Researcher: The YlxR domain-containing protein from the Terrabacteria group is rich in arginine and lysine, whose flexible, charged side chains are costly to pull out of water. How can an antibody Fv grip such a surface?
The target sequence: MKHVPLRMCVACRKRRPKGELLRVVLTEGGFLLDPTGKLPGRGAYVCPDNPDCWTEKKLRRFAGGRAKALSEALMAHLGGKDGQNTHLPAG
The starting Fv: VH: EVQLLESGGGLVQPGGSLRLSCAASGFTFSDYLMSWVRQAPGKGLELVSDIFNEDGFIATYYSDSVKDRFTISRDDSKNTLYLQMNSLRAEDTAVYYCTVEEEGYFLYWGQGTLVTVSS VL: DIQLTQSPSSLSASVGDRVTITCRASQSVSDSTTVRLHWYQQKPGKAPKLLIYRVSTLQSGVPSRFSGSGSGTDFTLTISSLQPEDFATYYCQHGYSDIDTFGGGTKVEIK

This is the structural model for those sequences.
Amino acid sequence: MKHVPLRMCVACRKRRPKGELLRVVLTEGGFLLDPTGKLPGRGAYVCPDNPDCWTEKKLRRFAGGRAKALSEALMAHLGGKDGQNTHLPAG
Amino acid sequence: EVQLLESGGGLVQPGGSLRLSCAASGFTFSDYLMSWVRQAPGKGLELVSDIFNEDGFIATYYSDSVKDRFTISRDDSKNTLYLQMNSLRAEDTAVYYCTVEEEGYFLYWGQGTLVTVSS
Amino acid sequence: DIQLTQSPSSLSASVGDRVTITCRASQSVSDSTTVRLHWYQQKPGKAPKLLIYRVSTLQSGVPSRFSGSGSGTDFTLTISSLQPEDFATYYCQHGYSDIDTFGGGTKVEIK
Repeated sequence: MKHVPLRMCVACRKRRPKGELLRVVLTEGGFLLDPTGKLPGRGAYVCPDNPDCWTEKKLRRFAGGRAKALSEALMAHLGGKDGQNTHLPAG
Repeated sequence: EVQLLESGGGLVQPGGSLRLSCAASGFTFSDYLMSWVRQAPGKGLELVSDIFNEDGFIATYYSDSVKDRFTISRDDSKNTLYLQMNSLRAEDTAVYYCTVEEEGYFLYWGQGTLVTVSS
Repeated sequence: DIQLTQSPSSLSASVGDRVTITCRASQSVSDSTTVRLHWYQQKPGKAPKLLIYRVSTLQSGVPSRFSGSGSGTDFTLTISSLQPEDFATYYCQHGYSDIDTFGGGTKVEIK
């Protein structure tokens, strides 16, 4: 029997297979992007393939006052066209 | 077959409290955003609150009309959604529906439970 | 802040009539990939039922006489041949990421 875990994108509320989503983790220093899904802590999920899900407006319900920083981090990580490896520090 | 069964409605005086419950079955409850939508007699529909839980991350949202008076919660081990309503006012009189939200629309609805706030 | 205005607020029609209900948004309800405009049917004393999602996709079990169309700010629900079971109130709804908003409803009554 196949059981595919589903998670909800916090921006668009679309439910998708967990492996199709980018995990983010809230730490004491802010959000940390977790592309491998292996960081400890409480996780939430965002569509990596829909730029509308990375906007401050769509993230405000989830992230509150941290929405701008999270938006910028997502755009930097996912919006790069040159294939650069992006490290995202806490905060 | 998806079922949502609300309970806990009734008559209460202004300033009183009620706790609504919604028993869910027929779907994987923990995978879904759950919502309360209400309808005052003869009026339209209003989103009251919603809640989701992803790997222990819990987010809740409240309309301005109920913020700081109502508390939404869920117990995923019991497949149950709750709404704690405090400091009730006459304008809170409505049928309260338990709903499953999918991509911003309300996919499944319970039968509703009537809350009447009057002296 | 997106407000939905439905018109008419009520209408009377006969079985077999073609019925058209409109929903106008105060701002565009489209993003680059999704139009988040949905329709519900509610019969007296009953819960609402999802009818159409994302403008034009019929929910499972909804008869093909129902259709939805529109874009931008203007959306339409059409019942091609009204049946006795279609007398109800119809609501449009916009599911934007931070606020879910319903229209005021359109009551369809038997003439």

Modeller: Every structure and binding effect here is computed from modelled interfaces, not measured. The starting Fv has no reliable placement on the target. HC and LC mark its heavy and light chains, each numbered sequentially; residues without a prefix are the target's.

Researcher: What happens with HC Tyr32→Ile in CDR-H1 and HC Gly104→Trp in CDR-H3?

Modeller: The modelled interface improves, and this mutant becomes the baseline. HC Trp104 hydrogen-bonds to the Ala11 backbone and lies against Cys12, Arg13 and Arg61. A broad aromatic ring suits arginine's flat charged group, so it probably contributes more than HC Ile32, which finds no lasting contact.

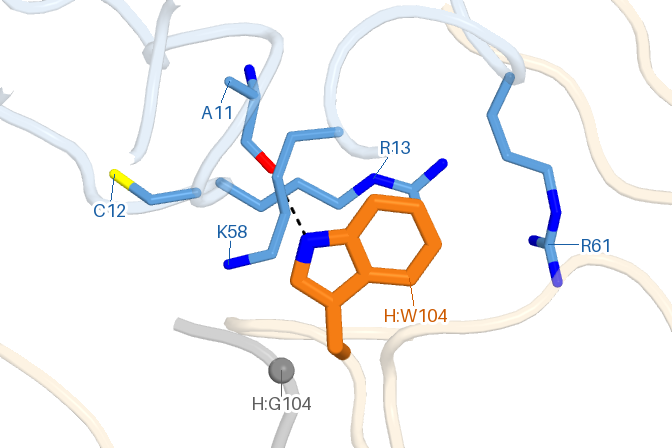
HC Gly104→Trp beside Ala11, Cys12, Arg13 and Arg61, with the old residue gray, the new one orange and the target blue. These views use one predicted model apiece and draw its polar contacts as dashes; the description keeps to bonds found in a majority of the models.

Researcher: And HC Glu103→Thr with LC Asp98→Trp, in CDR-L3?

Modeller: The predicted effect is strongly negative, with no dependable pose. HC Glu103 rests against Lys14 in the baseline, and LC Asp98 grazes Arg60 and Arg61. Removing two acids facing basic residues may be the cost.

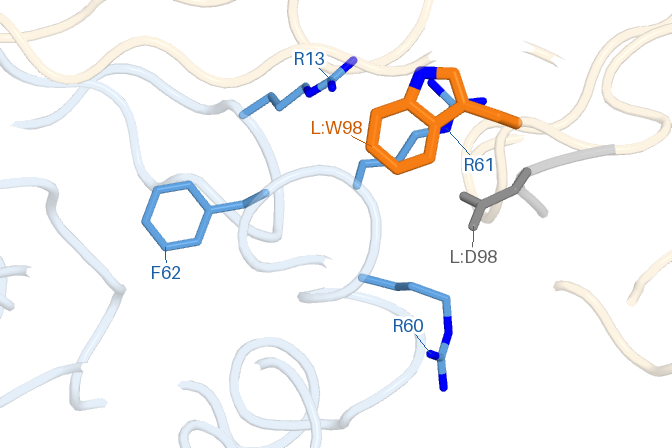
LC Asp98→Trp overlaid on the baseline pose near Arg60 and Arg61.

Researcher: What about HC Phe52→Ile, in CDR-H2, with HC Glu101→Asp?

Modeller: The modelled interface deteriorates sharply, and placement becomes uncertain. HC Phe52 covers Met8 and Val10, while HC Glu101 salt-bridges Arg13. The replacements stay hydrophobic and acidic respectively, but either may lack the reach.

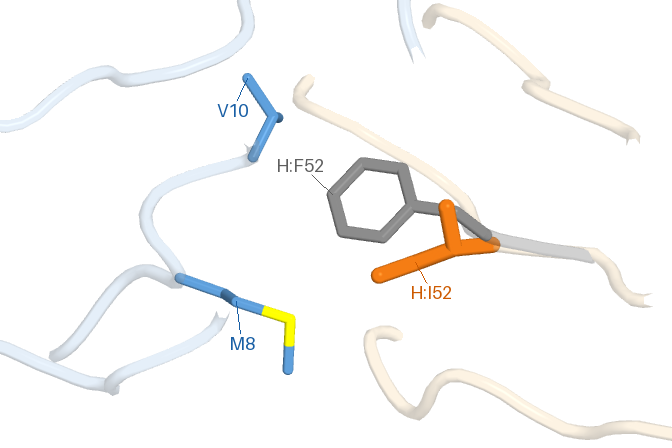
HC Phe52→Ile overlaid on the baseline pose near Met8 and Val10.

Researcher: Suppose LC Asp31→Asn and LC Thr34→Asn, in CDR-L1, accompany LC Asp98→Trp.

Modeller: The predicted effect is negative, and the pose is unresolved. LC Asp31 sits near the like-charged Asp52 but salt-bridges Lys58, so an amide would remove both repulsion and attraction. LC Thr34 only brushes Lys14. The recurring tryptophan is also suspect, though never isolated.

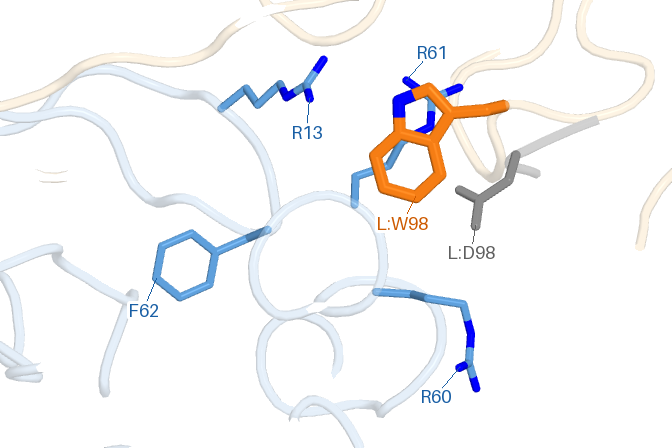
LC Asp98→Trp superposed on the baseline complex beside Arg60 and Arg61.

Researcher: How do LC Thr33→Ile and LC Ser97→Leu fare?

Modeller: The modelled interface deteriorates, leaving no trustworthy pose. LC Thr33 skims Asn50 and Asp52, and LC Ser97 skims Lys57 and Arg61. Such light contacts explain little, though greasy side chains may suit these polar surroundings poorly.

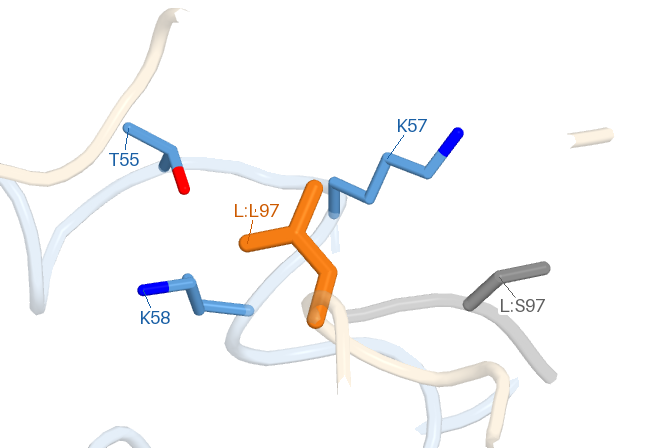
LC Ser97→Leu overlaid on the baseline pose near Lys57 and Lys58.

Researcher: Take HC Ala59→Ser, LC Thr33→Asn and LC Tyr96→His.

Modeller: The predicted effect is neutral, so the baseline stands. HC Ser59 remains close to Phe62, LC Asn33 has no steady partner, and LC His96 keeps tyrosine's contact with Lys57 but not Lys58. A new hydrogen bond from LC Ser97 to the Lys57 backbone may compensate.

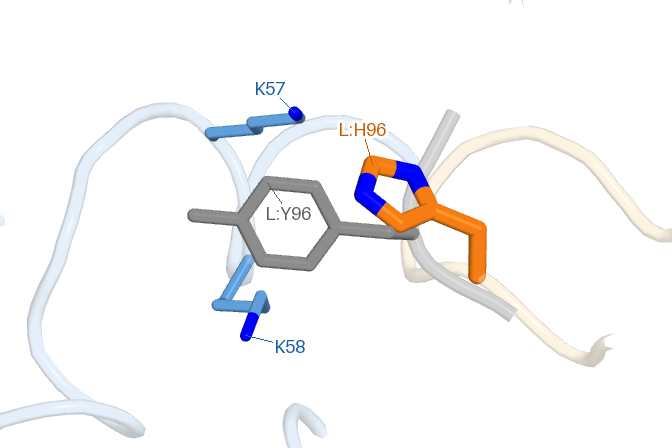
LC Tyr96→His beside Lys57 and Lys58.

Researcher: What of HC Glu103→His with LC Arg36→Lys?

Modeller: The modelled interface deteriorates severely, without a credible pose. Histidine removes the negative charge beside Lys14. LC Arg36 touches Cys12 and lies near Lys58, so lysine would keep that repulsion while changing the fit. Either could be responsible.

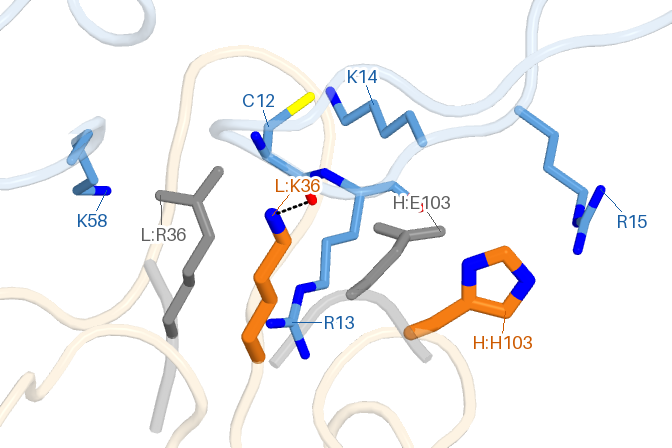
HC Glu103→His and LC Arg36→Lys around Cys12, Lys14 and Lys58.

Researcher: And LC Thr33→Ser with LC Asp98→Asn?

Modeller: The modelled interface is essentially unchanged, and neither is kept. Both retain their predecessors' glancing contacts, LC Ser33 with Asn50 and Asp52, LC Asn98 with Arg60 and Arg61. Charge at LC 98 seems dispensable here, so tryptophan's bulk may be the likelier problem.

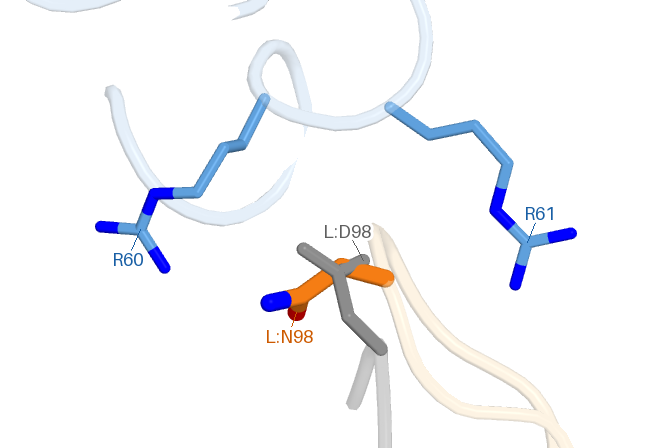
LC Asp98→Asn beside Arg60 and Arg61.

Researcher: What follows from HC Glu54→Asp, HC Glu103→Gln and HC Trp104→Tyr?

Modeller: A large negative predicted effect, with no settled pose. HC Glu54 lies along Arg7 and Met8 and hydrogen-bonds to the Met8 backbone, which a shorter acid might miss. The neighbours of Lys14 and Arg13 change too, so the cause is unclear.

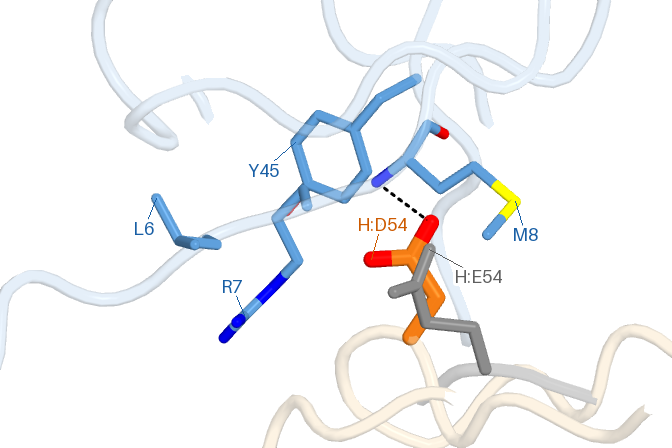
HC Glu54→Asp near Arg7 and Met8.

Researcher: Consider HC Ile32→Tyr, HC Phe52→Tyr and, in CDR-L2, LC Val55→Ala.

Modeller: The predicted effect is positive, making this the baseline. HC Tyr52 covers Met8 and Val10 as phenylalanine does, and HC Leu33 gains contact with Met8. HC 32 and LC 55 have no stable target contact before or after, so the contacts single out no substitution.

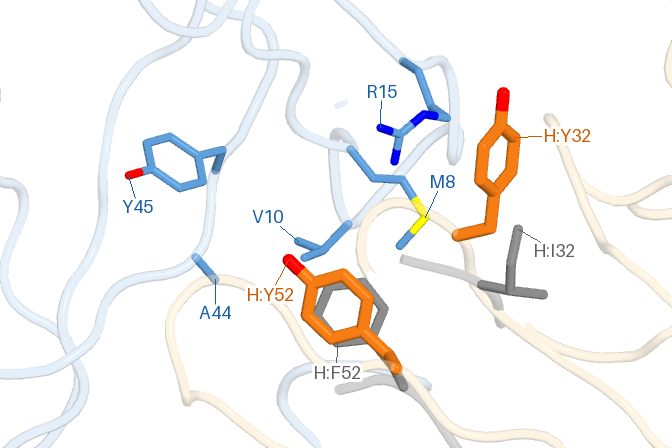
HC Phe52→Tyr and HC Ile32→Tyr near Met8, Val10 and Arg15.

Researcher: From there, HC Tyr52→Phe, HC Glu103→Gln and HC Trp104→Tyr?

Modeller: The modelled interface holds about level, and the baseline stays. HC Phe52 still covers Met8 and Val10. HC Gln103 keeps Lys14 but loses a backbone hydrogen bond with Arg13, while HC Tyr104 reproduces tryptophan's contacts. That casts suspicion on HC Asp54 in the earlier mutant, although the backgrounds differ.

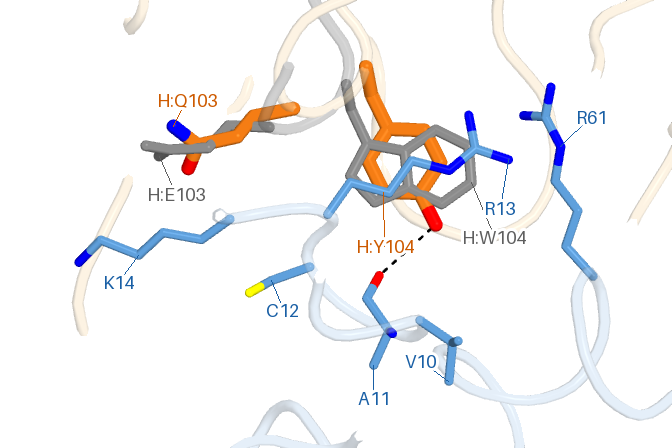
HC Trp104→Tyr and HC Glu103→Gln beside Ala11, Arg13, Lys14 and Arg61.

Researcher: And HC Tyr52→Phe and HC Glu103→Gln with HC Trp104→Gly?

Modeller: The modelled interface deteriorates greatly, and no reliable pose remains. Only HC 104 differs from the previous mutant, which isolates its role. Glycine offers nothing to set against Cys12, Arg13 and Arg61, and no side chain to bond with the Ala11 backbone.

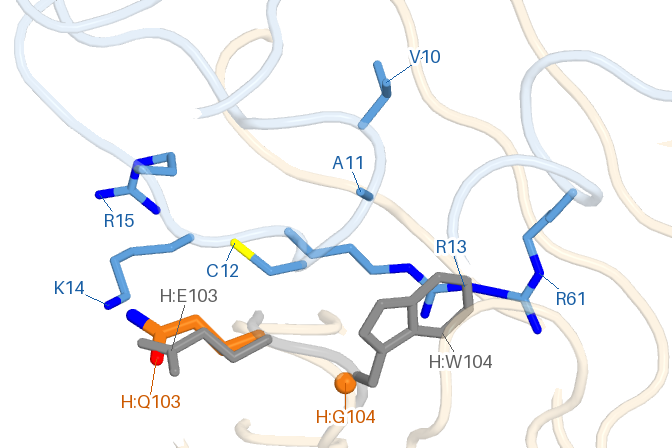
HC Glu103→Gln and HC Trp104→Gly near Ala11, Arg13, Lys14 and Arg61.

Researcher: What do LC Ser97→Ile and LC Ile99→Val do?

Modeller: Their predicted effect is negative. LC Ile97 still meets Lys57, but LC Val99 loses a faint contact with Arg61. Between them, LC Asp98 gives up the Arg60 salt bridge and Arg61 hydrogen bond it makes in this baseline. The loop probably shifts, outweighing a new bond from HC Tyr32 to Arg15.

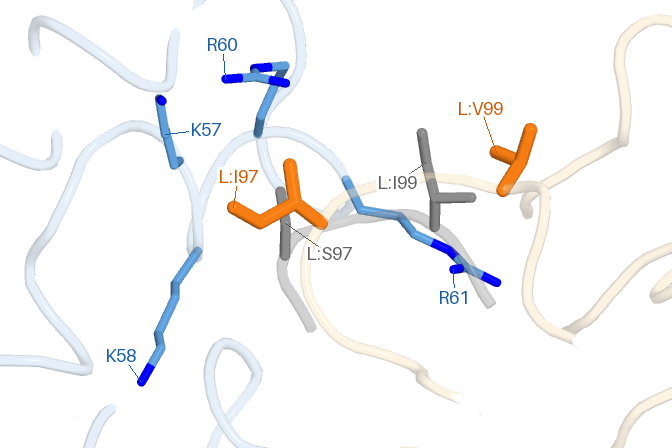
LC Ser97→Ile and LC Ile99→Val near Lys57, Arg60 and Arg61.

Researcher: How about HC Phe57→Tyr with HC Trp104→Gly?

Modeller: The predicted effect is heavily negative, and placement is again doubtful. HC Phe57 nestles among Leu26, Arg42, Gly43, Ala44 and Phe62, a largely nonpolar patch where a hydroxyl might fit badly. Losing the HC 104 ring could explain everything, however.

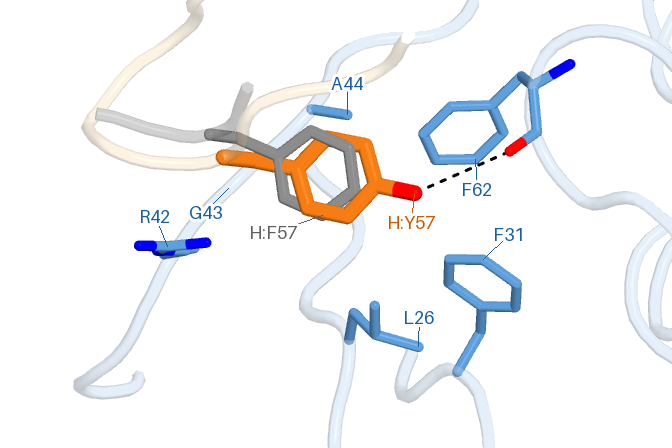
HC Phe57→Tyr among Leu26, Arg42, Gly43, Ala44 and Phe62.

Researcher: And HC Asp31→Ser with LC Tyr96→Leu?

Modeller: The modelled interface is little changed, and neither is adopted. HC Ser31 keeps a backbone hydrogen bond to Arg15 but loses the salt bridge, and LC Leu96 has less contact with Lys58 than tyrosine. Both interactions appear expendable.

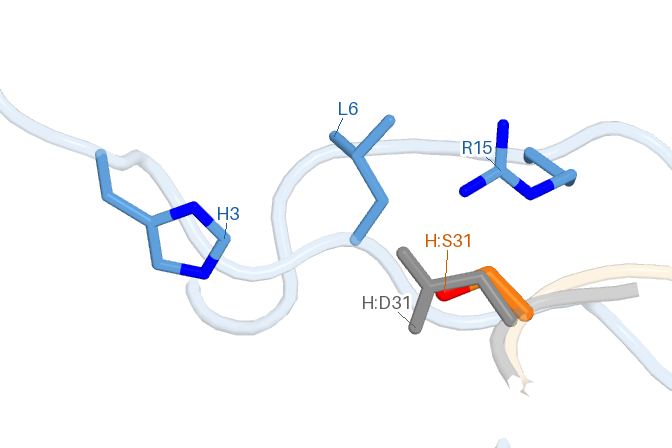
HC Asp31→Ser beside Arg15.

Researcher: What comes of HC Gly56→Arg, LC Ser32→Tyr and LC Arg36→Lys?

Modeller: The modelled interface deteriorates and its pose becomes uncertain. HC Gly56 just reaches Arg42, which an arginine could repel. LC Ser32 hydrogen-bonds to Asp52 through backbone and side chain, an arrangement tyrosine might disrupt. LC Lys36, by Cys12, is also a candidate.

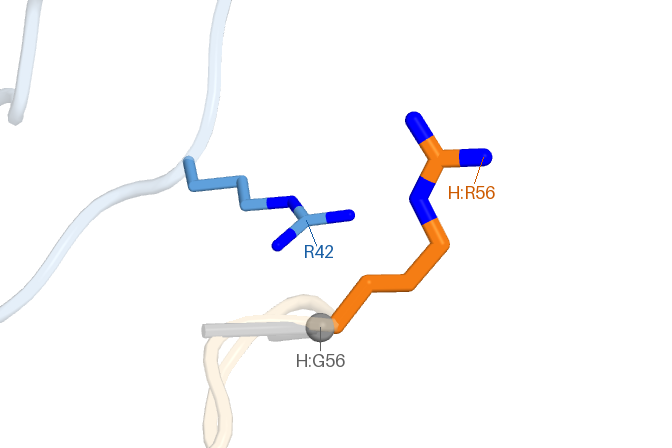
HC Gly56→Arg near Arg42.

Researcher: What about LC Asp98→Tyr with LC Ile99→Asp?

Modeller: The predicted effect is negative. LC Tyr98 still lies against Arg60 and Arg61 and bonds to the latter's backbone, but the Arg60 salt bridge goes. LC Asp99 loses isoleucine's light touch on Arg61, and LC Asp100 loses its bridge to that arginine. Moving an acid along the loop apparently does not preserve its pairing.

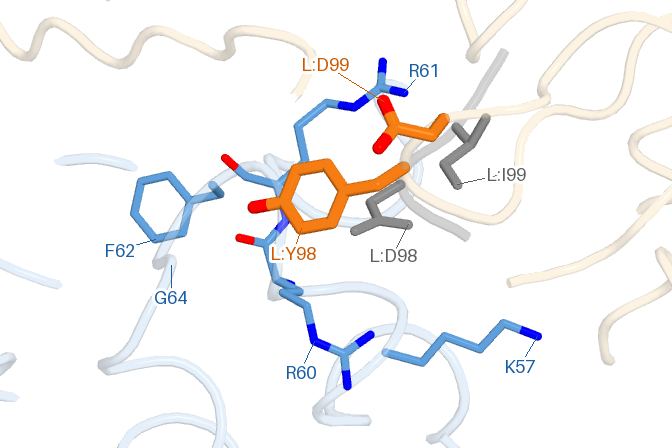
LC Asp98→Tyr and LC Ile99→Asp near Arg60 and Arg61.

Researcher: And HC Asp50→Glu with HC Ile58→Tyr, both in CDR-H2?

Modeller: The modelled interface improves greatly, and both enter the baseline. HC Glu50 keeps aspartate's salt bridges to Arg13 and Arg61 and now also rests against Arg61. HC Tyr58 only grazes Arg42, where isoleucine has no steady contact. HC Tyr52 gains hydrogen bonds to Arg13 and the Val10 backbone, while some contacts with Arg7 and Arg15 disappear. The longer acid plausibly reorganizes this cluster, but it is not isolated.

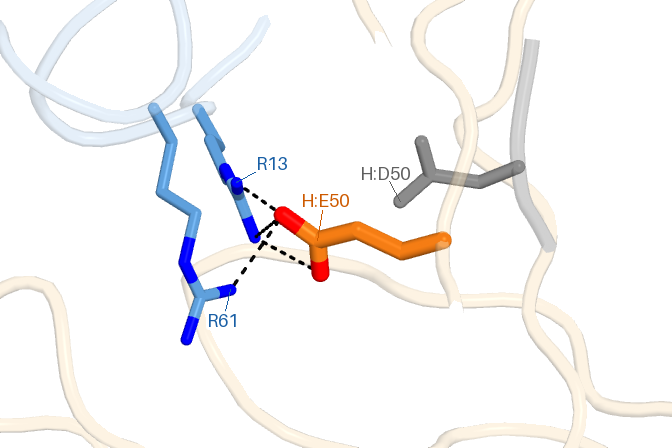
HC Asp50→Glu with Arg13 and Arg61.

Researcher: Which design ranks best overall?

Modeller: That one, with a confident modelled interface far better than the start. It carries HC Asp50→Glu, HC Phe52→Tyr, HC Ile58→Tyr, HC Gly104→Trp and LC Val55→Ala.
Its sequence: VH: EVQLLESGGGLVQPGGSLRLSCAASGFTFSDYLMSWVRQAPGKGLELVSEIYNEDGFYATYYSDSVKDRFTISRDDSKNTLYLQMNSLRAEDTAVYYCTVEEEWYFLYWGQGTLVTVSS VL: DIQLTQSPSSLSASVGDRVTITCRASQSVSDSTTVRLHWYQQKPGKAPKLLIYRASTLQSGVPSRFSGSGSGTDFTLTISSLQPEDFATYYCQHGYSDIDTFGGGTKVEIK

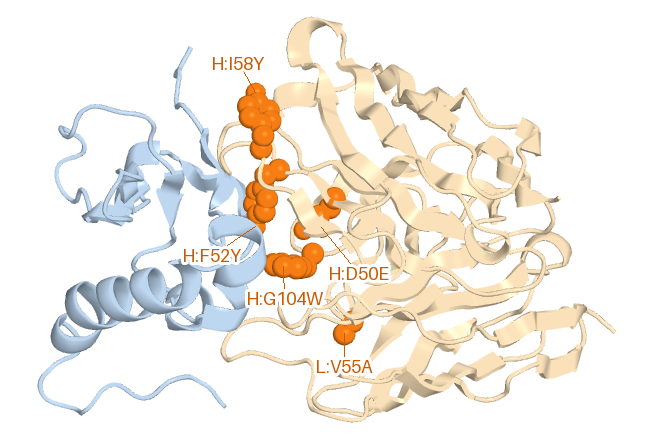
The final complex, with the target pale blue, the Fv pale orange and side chains that differ from the start as orange spheres.

Researcher: So what does this target want from a binder?

Modeller: The predictions favor acids and aromatic rings around Arg13 and Arg61. The clearest need is a ring at HC 104, tryptophan or tyrosine, with a group that bonds to the Ala11 backbone. The best model pairs those arginines with HC Glu50, HC Glu101 and LC Asp100, sets HC Tyr52 over Met8 and Val10, and places HC Phe57 against Phe62. Small polar residues suit the light-chain loops, with LC Ser32 at Asp52 and LC Asp98 at Arg60, while HC 31 and LC 96 tolerate change.

The predictions disfavor glycine at HC 104. Less certainly, since these substitutions come in combinations, they argue against shortening HC Glu54 or HC Glu101, losing the ring at HC 52, putting threonine or histidine at HC 103, replacing LC Arg36 with lysine, and adding hydrophobic bulk at LC 97 or LC 98.